Mutational series of a nanobody against SKP1-like protein 1A

The target was SKP1-like protein 1A from Arabidopsis thaliana.

Target sequence: MSAKKIVLKSSDGESFEVEEAVALESQTIAHMVEDDCVDNGVPLPNVTSKILAKVIEYCKRHVEAAASKAEAVEGAATSDDDLKAWDADFMKIDQATLFELILAANYLNIKNLLDLTCQTVADMIKGKTPEEIRTTFNIKNDFTPEEEEEVRRENQWAFE

Starting nanobody, numbered sequentially rather than by an antibody scheme: EVQLLESGGGLVQPGGSLRLSCAASGFTNGFSIMSWVRQAPGKGPEWVSAIIIPVDWTDYADSVKGRFTISRDNSKNTLYLQMNSLRAEDTAVYYCAKNENTFFGGLLYRGQGTLVTVSS

A model of the two together, with the target as the first chain:
Amino acid sequence: MSAKKIVLKSSDGESFEVEEAVALESQTIAHMVEDDCVDNGVPLPNVTSKILAKVIEYCKRHVEAAASKAEAVEGAATSDDDLKAWDADFMKIDQATLFELILAANYLNIKNLLDLTCQTVADMIKGKTPEEIRTTFNIKNDFTPEEEEEVRRENQWAFE
Amino acid sequence: EVQLLESGGGLVQPGGSLRLSCAASGFTNGFSIMSWVRQAPGKGPEWVSAIIIPVDWTDYADSVKGRFTISRDNSKNTLYLQMNSLRAEDTAVYYCAKNENTFFGGLLYRGQGTLVTVSS
């Protein structure tokens, strides 16, 4: 269906023509479409063309997945696993791109992309062993028994 | 001149509440992750909660979900941890930590900690 296309204009001047359903994955774009000028496209001053291409790729895949699920035979649950695998592969990006995607997903108010990207960052620190946390947060693990006792004693007065 | 200063620790009975504060100074605006990490006497550190700045996405360790709330006040450069329904196992020194530009090899900063003791 090519009759309902939306033109998105990146901060660095590149234009992207997308299906309306893809654009409406963004609550921010959806609000702009309601009052936008017909001939000028939707300007996105905070999203570069590189990042906007990644956002569109995500949104297209998820719109396609939703459409396929709506047409699926009852009980066809394997499409959800395929989308989860796609999302995992989509997150195989460098950290600079991941950071920019987080900001773009937040600006564009694309909840499922924001959750995916932020969860990817959070997983880098969650569930880590105490040794991994020390490395990540630069916390020393060399309290001697004497130092542990001194810390306990020095802070005990605060409770009396 | 980068500083993180925790406060708000103290002695509280089981079931009680405390709010920890972390005043941050000397940091530039930008993407960062701020966290609370705790270390009980004789144990290794345990991640408690994190907030991703500027988007304010939050997450929690399973052991504190539903009881602790991380938040921030950007106008005061302050991170908070509201701790409710406190238990003896929550007794620890609580550290505030900040990762600036972690995705580019940025520096991890932490404060000196504030002691929380939960005891009958």

All structures and binding outcomes were computed predictions, with no experimental measurements behind them.

Trial 1 made G105P in CDR3 of the starting design, the first reference, and left predicted affinity about unchanged. The glycine had no stable contact, whereas the proline lay against target Q95. The binder shifted, with its F31 replacing its P54 against target L103, but the rearrangement brought no net gain and the mutation was not kept.

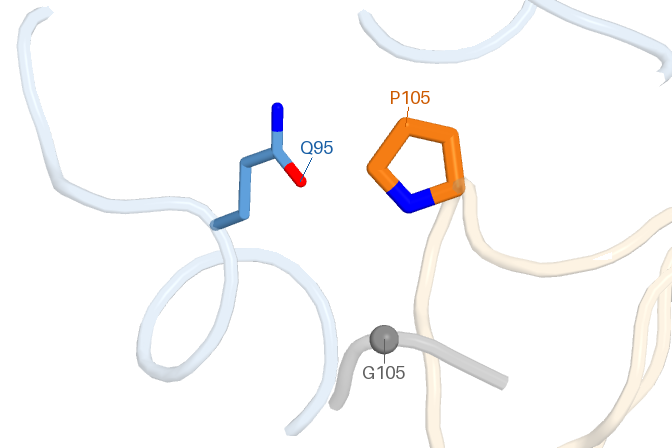
G105P beside target Q95, with the old residue in gray, the new one in orange and the target in blue. Each close-up shows one of several predicted models, with close polar atoms joined by dashes; the discussion ignores those that don't recur across predictions.

Trial 2 combined F31W, S35Y and I52M and was a large predicted setback. In CDR1, W31 kept target F99 but exchanged I102 for F159. Binder Y35 reached target I133, where serine had made no lasting contact, and M52 in CDR2 added target A122 to C118 and V121. The larger side chains may have displaced the binder from a better fit, although none was tested alone.

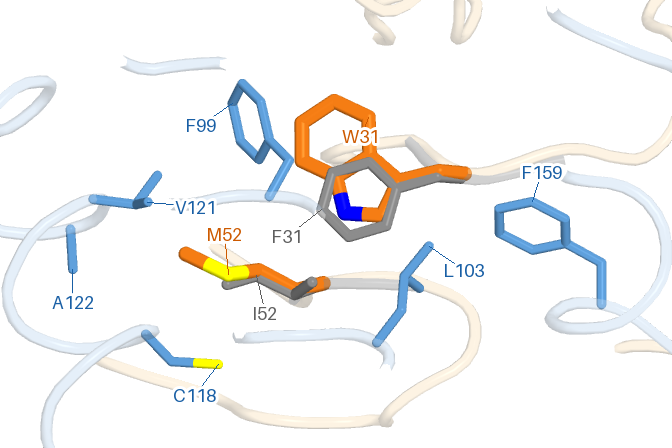
I52M and F31W with target F99, L103, C118, V121, A122 and F159.

Introduced in trial 3, F103G was neutral for predicted binding. This CDR3 phenylalanine had rested against target Q95, F99 and V121, while glycine only grazed the first two. In the shifted pose, binder I33 reached target F99 and binder F31 reached target L103, which may have compensated for the missing ring.

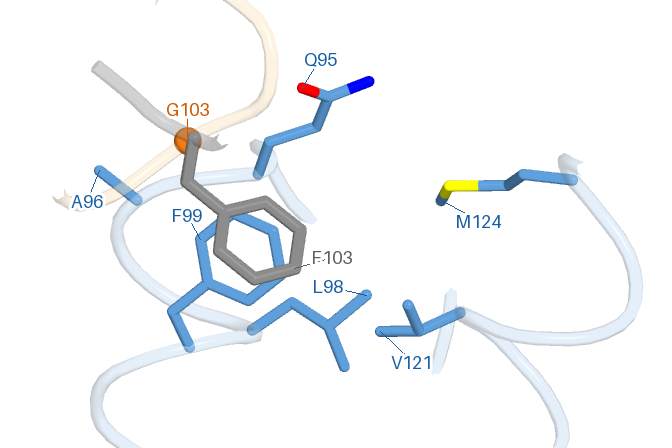
F103G with target Q95, F99, V121 and neighboring residues.

In trial 4, between the reference and a variant with N99Y, N101S, G105P and L108G, neither was predicted to bind better. Binder Y99 met target I125, replacing a marginal contact with T136, while G108 gave up the leucine's packing against target T136 and F137. Binder S101 and P105 made little or no contact. Gains and losses within CDR3 may have cancelled.

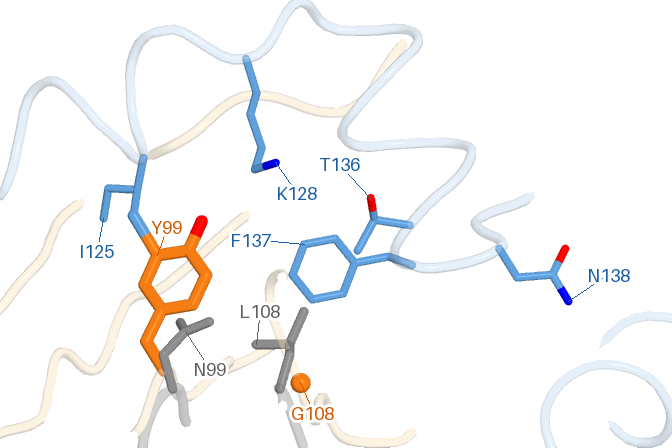
L108G and N99Y with target I125, K128, T136, F137 and N138.

Given F31L, V55A and F103G in trial 5, the nanobody was expected to bind much as before. Its L31 covered target L103 as well as F99 and I102. The shorter A55 kept target L114 but lost I102 and N106, G103 lost the ring's contacts, and binder W57 lost its hydrogen bond to target D115. New contacts, including a hydrogen bond from framework Q39 to target D142, may have offset these losses.

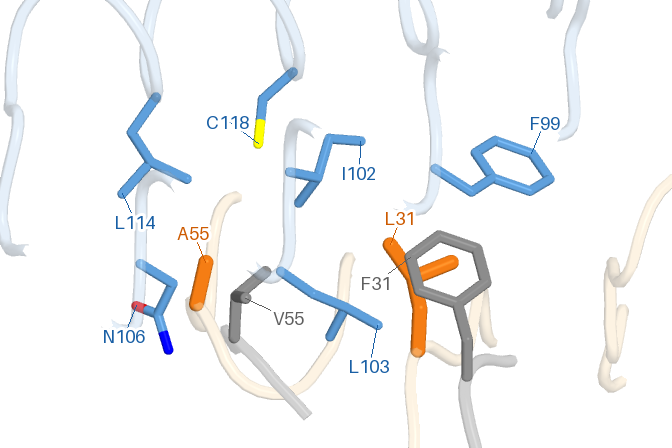
V55A and F31L with target F99, I102, L103, N106 and L114.

Judged against the reference, the modelled hold of the F31T variant in trial 6 was neither firmer nor looser. The small threonine retained target F99 but no longer reached I102. As the pose moved, binder I33 also met target F99, suggesting that a neighbor could help cover this nonpolar patch.

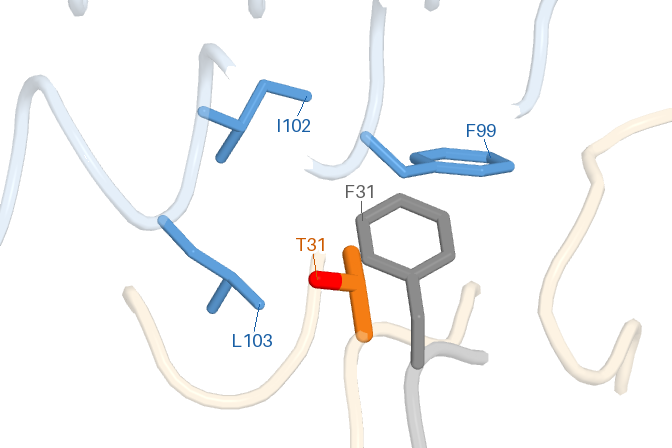
F31T with target F99, I102 and L103.

In trial 7, F31L, N101S, G105P and L108G together kept predicted affinity about level. Binder L31 again added target L103, while S101 and P105 had no steady partners. Binder G108 traded side-chain packing at target T136 and F137 for a backbone hydrogen bond with K140, and the bond from binder W57 to target D115 was lost. The starting design remained the reference.

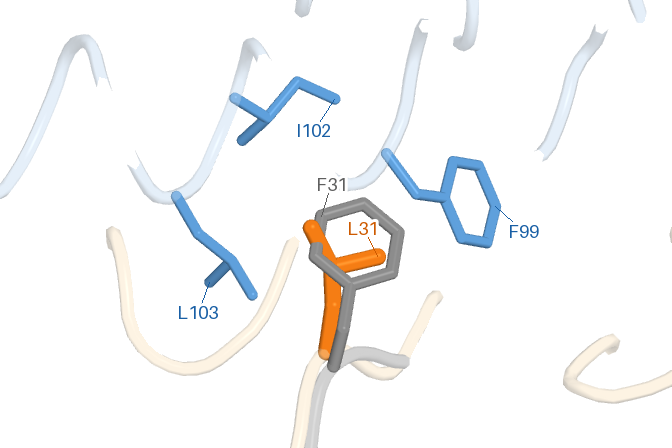
F31L with target F99, I102 and L103.

Trial 8, comprising F31L, F103L, F104G and L108I, amounted to a predicted setback. Binder L31 behaved as before, and I108 preserved the contacts with target T136 and F137, but binder L103 and G104 only brushed target A96. In the altered pose, binder W57 lost both its hydrogen bond to target D115 and its packing against Q119 and A122. Neutral variants had also lost that bond, so the lost packing was the more plausible cause.

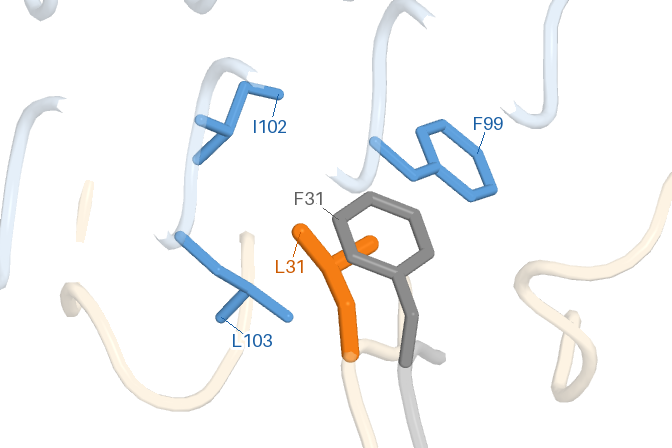
F31L beside target F99, I102 and L103.

Introduced together in trial 9, S32Q, N99Y, N101S and L108G improved predicted binding, and the variant became the reference. Where binder N99 had only skimmed target T136, the tyrosine lay against the nonpolar I125 and F137. Binder G108 replaced leucine packing with a backbone-to-backbone hydrogen bond to target T136, perhaps because glycine allowed a closer approach. Binder Q32 had no stable contact, and S101 only grazed target F99. The neutral trial 4 had shared three of these mutations, with G105P in place of S32Q, so the benefit appeared to depend on the combination.

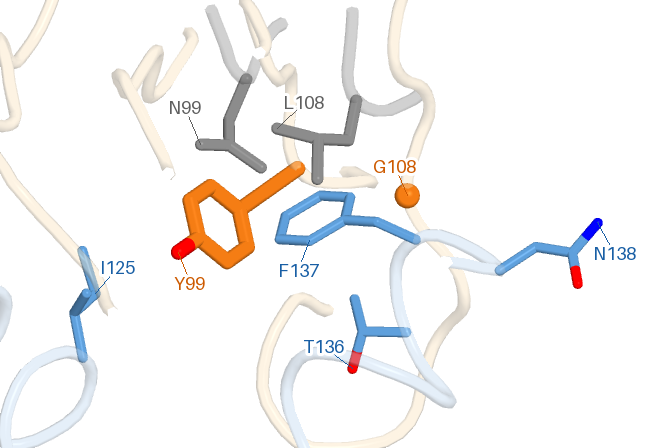
L108G and N99Y with target I125, T136, F137 and N138.

Trial 10 compared this reference with a variant carrying G30D, F31L and I53L, and the variant was predicted to be the slightly better binder. Its L31 touched the same target residues as the phenylalanine had, F99, I102 and L103, and its positions 30 and 53 remained without steady contacts. Apart from a new backbone hydrogen bond between binder S101 and target Q95, the contacts offered little explanation. All three mutations were carried forward.

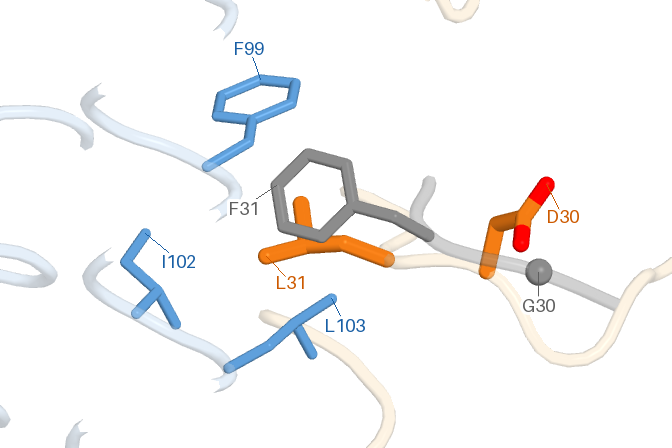
F31L and G30D with target F99, I102 and L103.

Given G105P in trial 11, the nanobody was expected to bind better, and this variant became the reference. Proline met target K128, where glycine had had no partner. Binder F104 gained packing against target F99, V121 and I125, while binder F103 withdrew from target F99 and M124 and the S101 hydrogen bond disappeared. Proline restricts the backbone and may have favored a loop shape that presented F104 to this nonpolar surface. The same mutation had been neutral in trial 1, so its value evidently depended on the mutations adopted since.

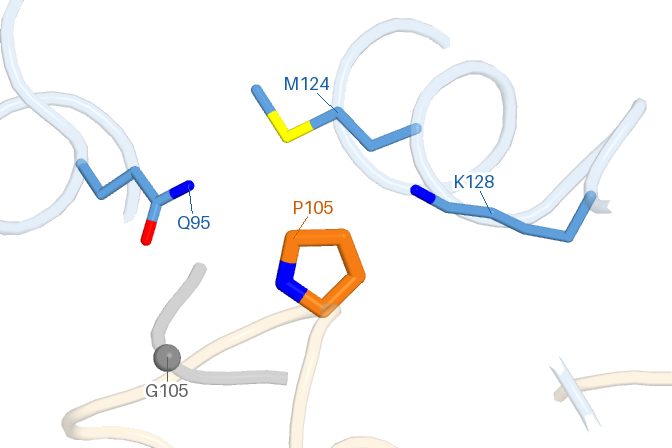
G105P with target Q95, M124 and K128.

In trial 12, the variant with F104G, P105G and G108V had a looser modelled hold than the reference. Binder F104 had contacted target Q95, F99, V121, M124 and I125, whereas glycine only brushed K128 and T136. Binder G105 lost the proline's contact, and V108 lay against target T136 and F137 without the backbone hydrogen bond. Loss of the aromatic anchor and a more flexible loop were likely contributors, though their effects were not separated.

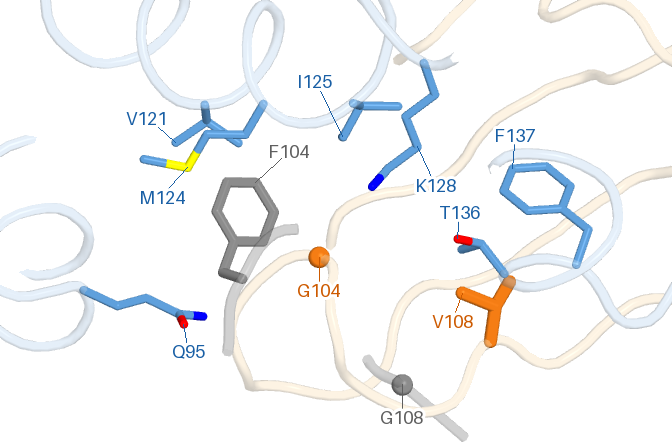
F104G and G108V with target Q95, V121, M124, I125, T136 and F137.

In trial 13, V55P, F104G and P105G sharply lowered predicted affinity. Both new glycines made only glancing contact with target Q95. In CDR2, P55 kept target L114 but exchanged I102 and N106 for C118, and nearby binder W57 lost its hydrogen bond to target D115. Disturbing both loops at once may have accounted for the size of the drop.

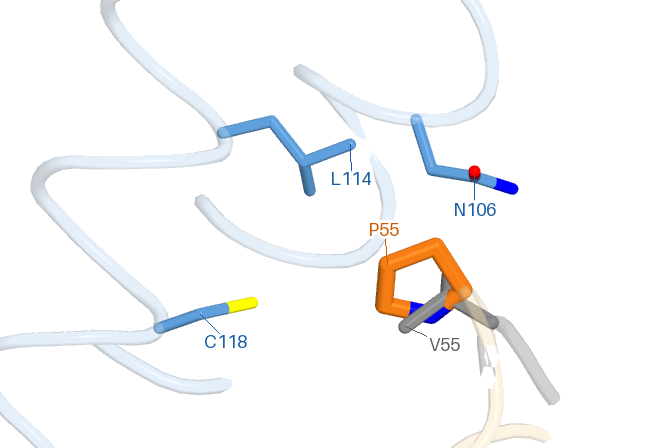
V55P with target N106, L114 and C118.

Trial 14 combined I52F, D59W, K98V and Y109M, and the predicted result was a large setback. The variant could not be placed reliably on the target, so its contacts were unknown. In the reference, I52 had fitted against target C118 and V121, and D59 had formed a salt bridge with target K126 and a hydrogen bond with Q119. Binder K98 and Y109 had been peripheral. Crowding at position 52 and the loss of charge at position 59 were possible causes.

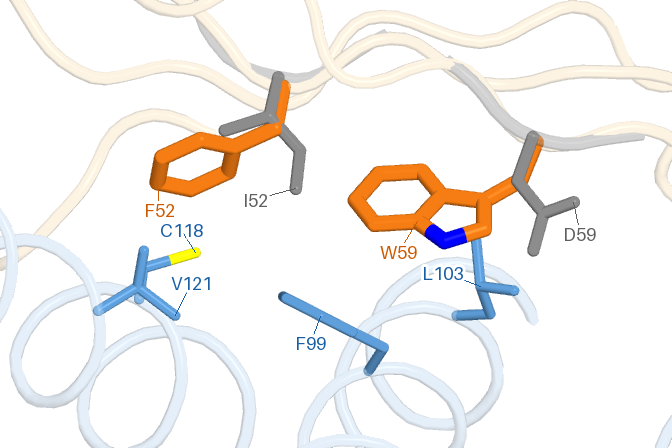
D59W and I52F with target F99, L103, C118 and V121.

Introduced in trial 15, V55S, K98W, Y99L and L107S were a setback for predicted binding. The polar S55 kept target N106 and L114 but lost I102, and binder L99 kept target I125 and F137 but lost T136. Binder positions 98 and 107 remained marginal, while framework V37 and P45 lost contact with target I133 and I139, respectively. Thinner nonpolar packing at several sites was a plausible explanation.

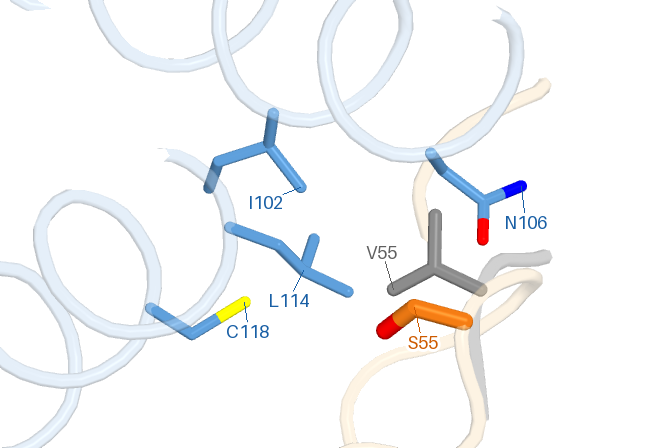
V55S with target I102, N106, L114 and C118.

In trial 16, between the reference and a variant with P54M, V55E and W57L, the reference was predicted to be by far the better binder. Binder position 54 moved from target L103 to I102 and N106. Binder E55 formed a salt bridge with target K111 but also sat close to the like-charged D115. Binder L57 retained only target C118, losing the tryptophan's hydrogen bond to D115 and its packing against Q119 and A122. Charge repulsion and the missing indole ring probably outweighed the new salt bridge.

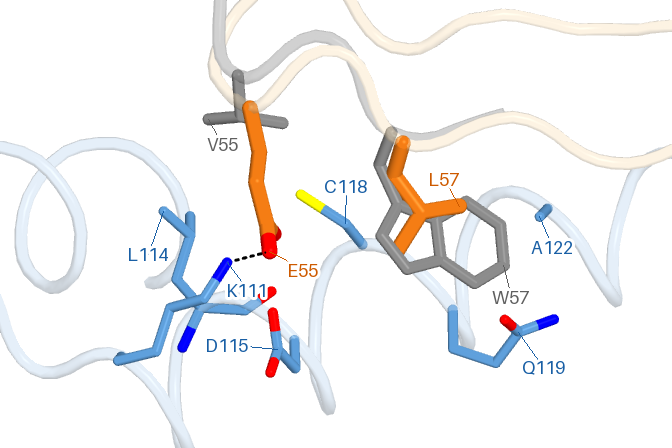
V55E and W57L with target K111, L114, D115, C118, Q119 and A122.

The best design overall was the trial 11 variant, which carried G30D, F31L, S32Q, I53L, N99Y, N101S, G105P and L108G. It was predicted to bind far better than the starting design, and its interface was modelled with confidence.

Final sequence: EVQLLESGGGLVQPGGSLRLSCAASGFTNDLQIMSWVRQAPGKGPEWVSAIILPVDWTDYADSVKGRFTISRDNSKNTLYLQMNSLRAEDTAVYYCAKYESTFFPGLGYRGQGTLVTVSS

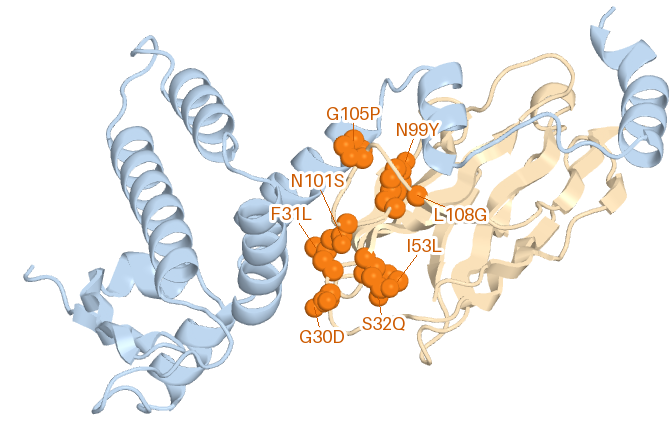
The final complex, with the target in pale blue, the binder in pale orange and the side chains that differ from the start as orange spheres.

Overall, the predictions favored a binder that covered the target's nonpolar helical surface and added a few polar contacts. In CDR3, the preferred combination placed aromatic F104 against target F99, V121, M124 and I125, aromatic Y99 against target I125 and F137, and the backbone of G108 against target T136. Proline at binder position 105 gave the only gain traced to a single mutation, and only once other changes were present. In CDR1, leucine at position 31 was enough to span target F99, I102 and L103. Framework V37, P45 and W47 extended the nonpolar contact across the target from I125 to I139.

In CDR2, the predictions favored retaining compact hydrophobic residues at I52 and V55, the large W57 ring with its hydrogen bond to target D115, and acidic D59 opposite target K126. They disfavored variants with added bulk at binder positions 31, 35, 52 and 59, serine, proline or glutamate at 55, a smaller residue at 57, or glycine at 104, although each of these changes was tested only alongside other mutations.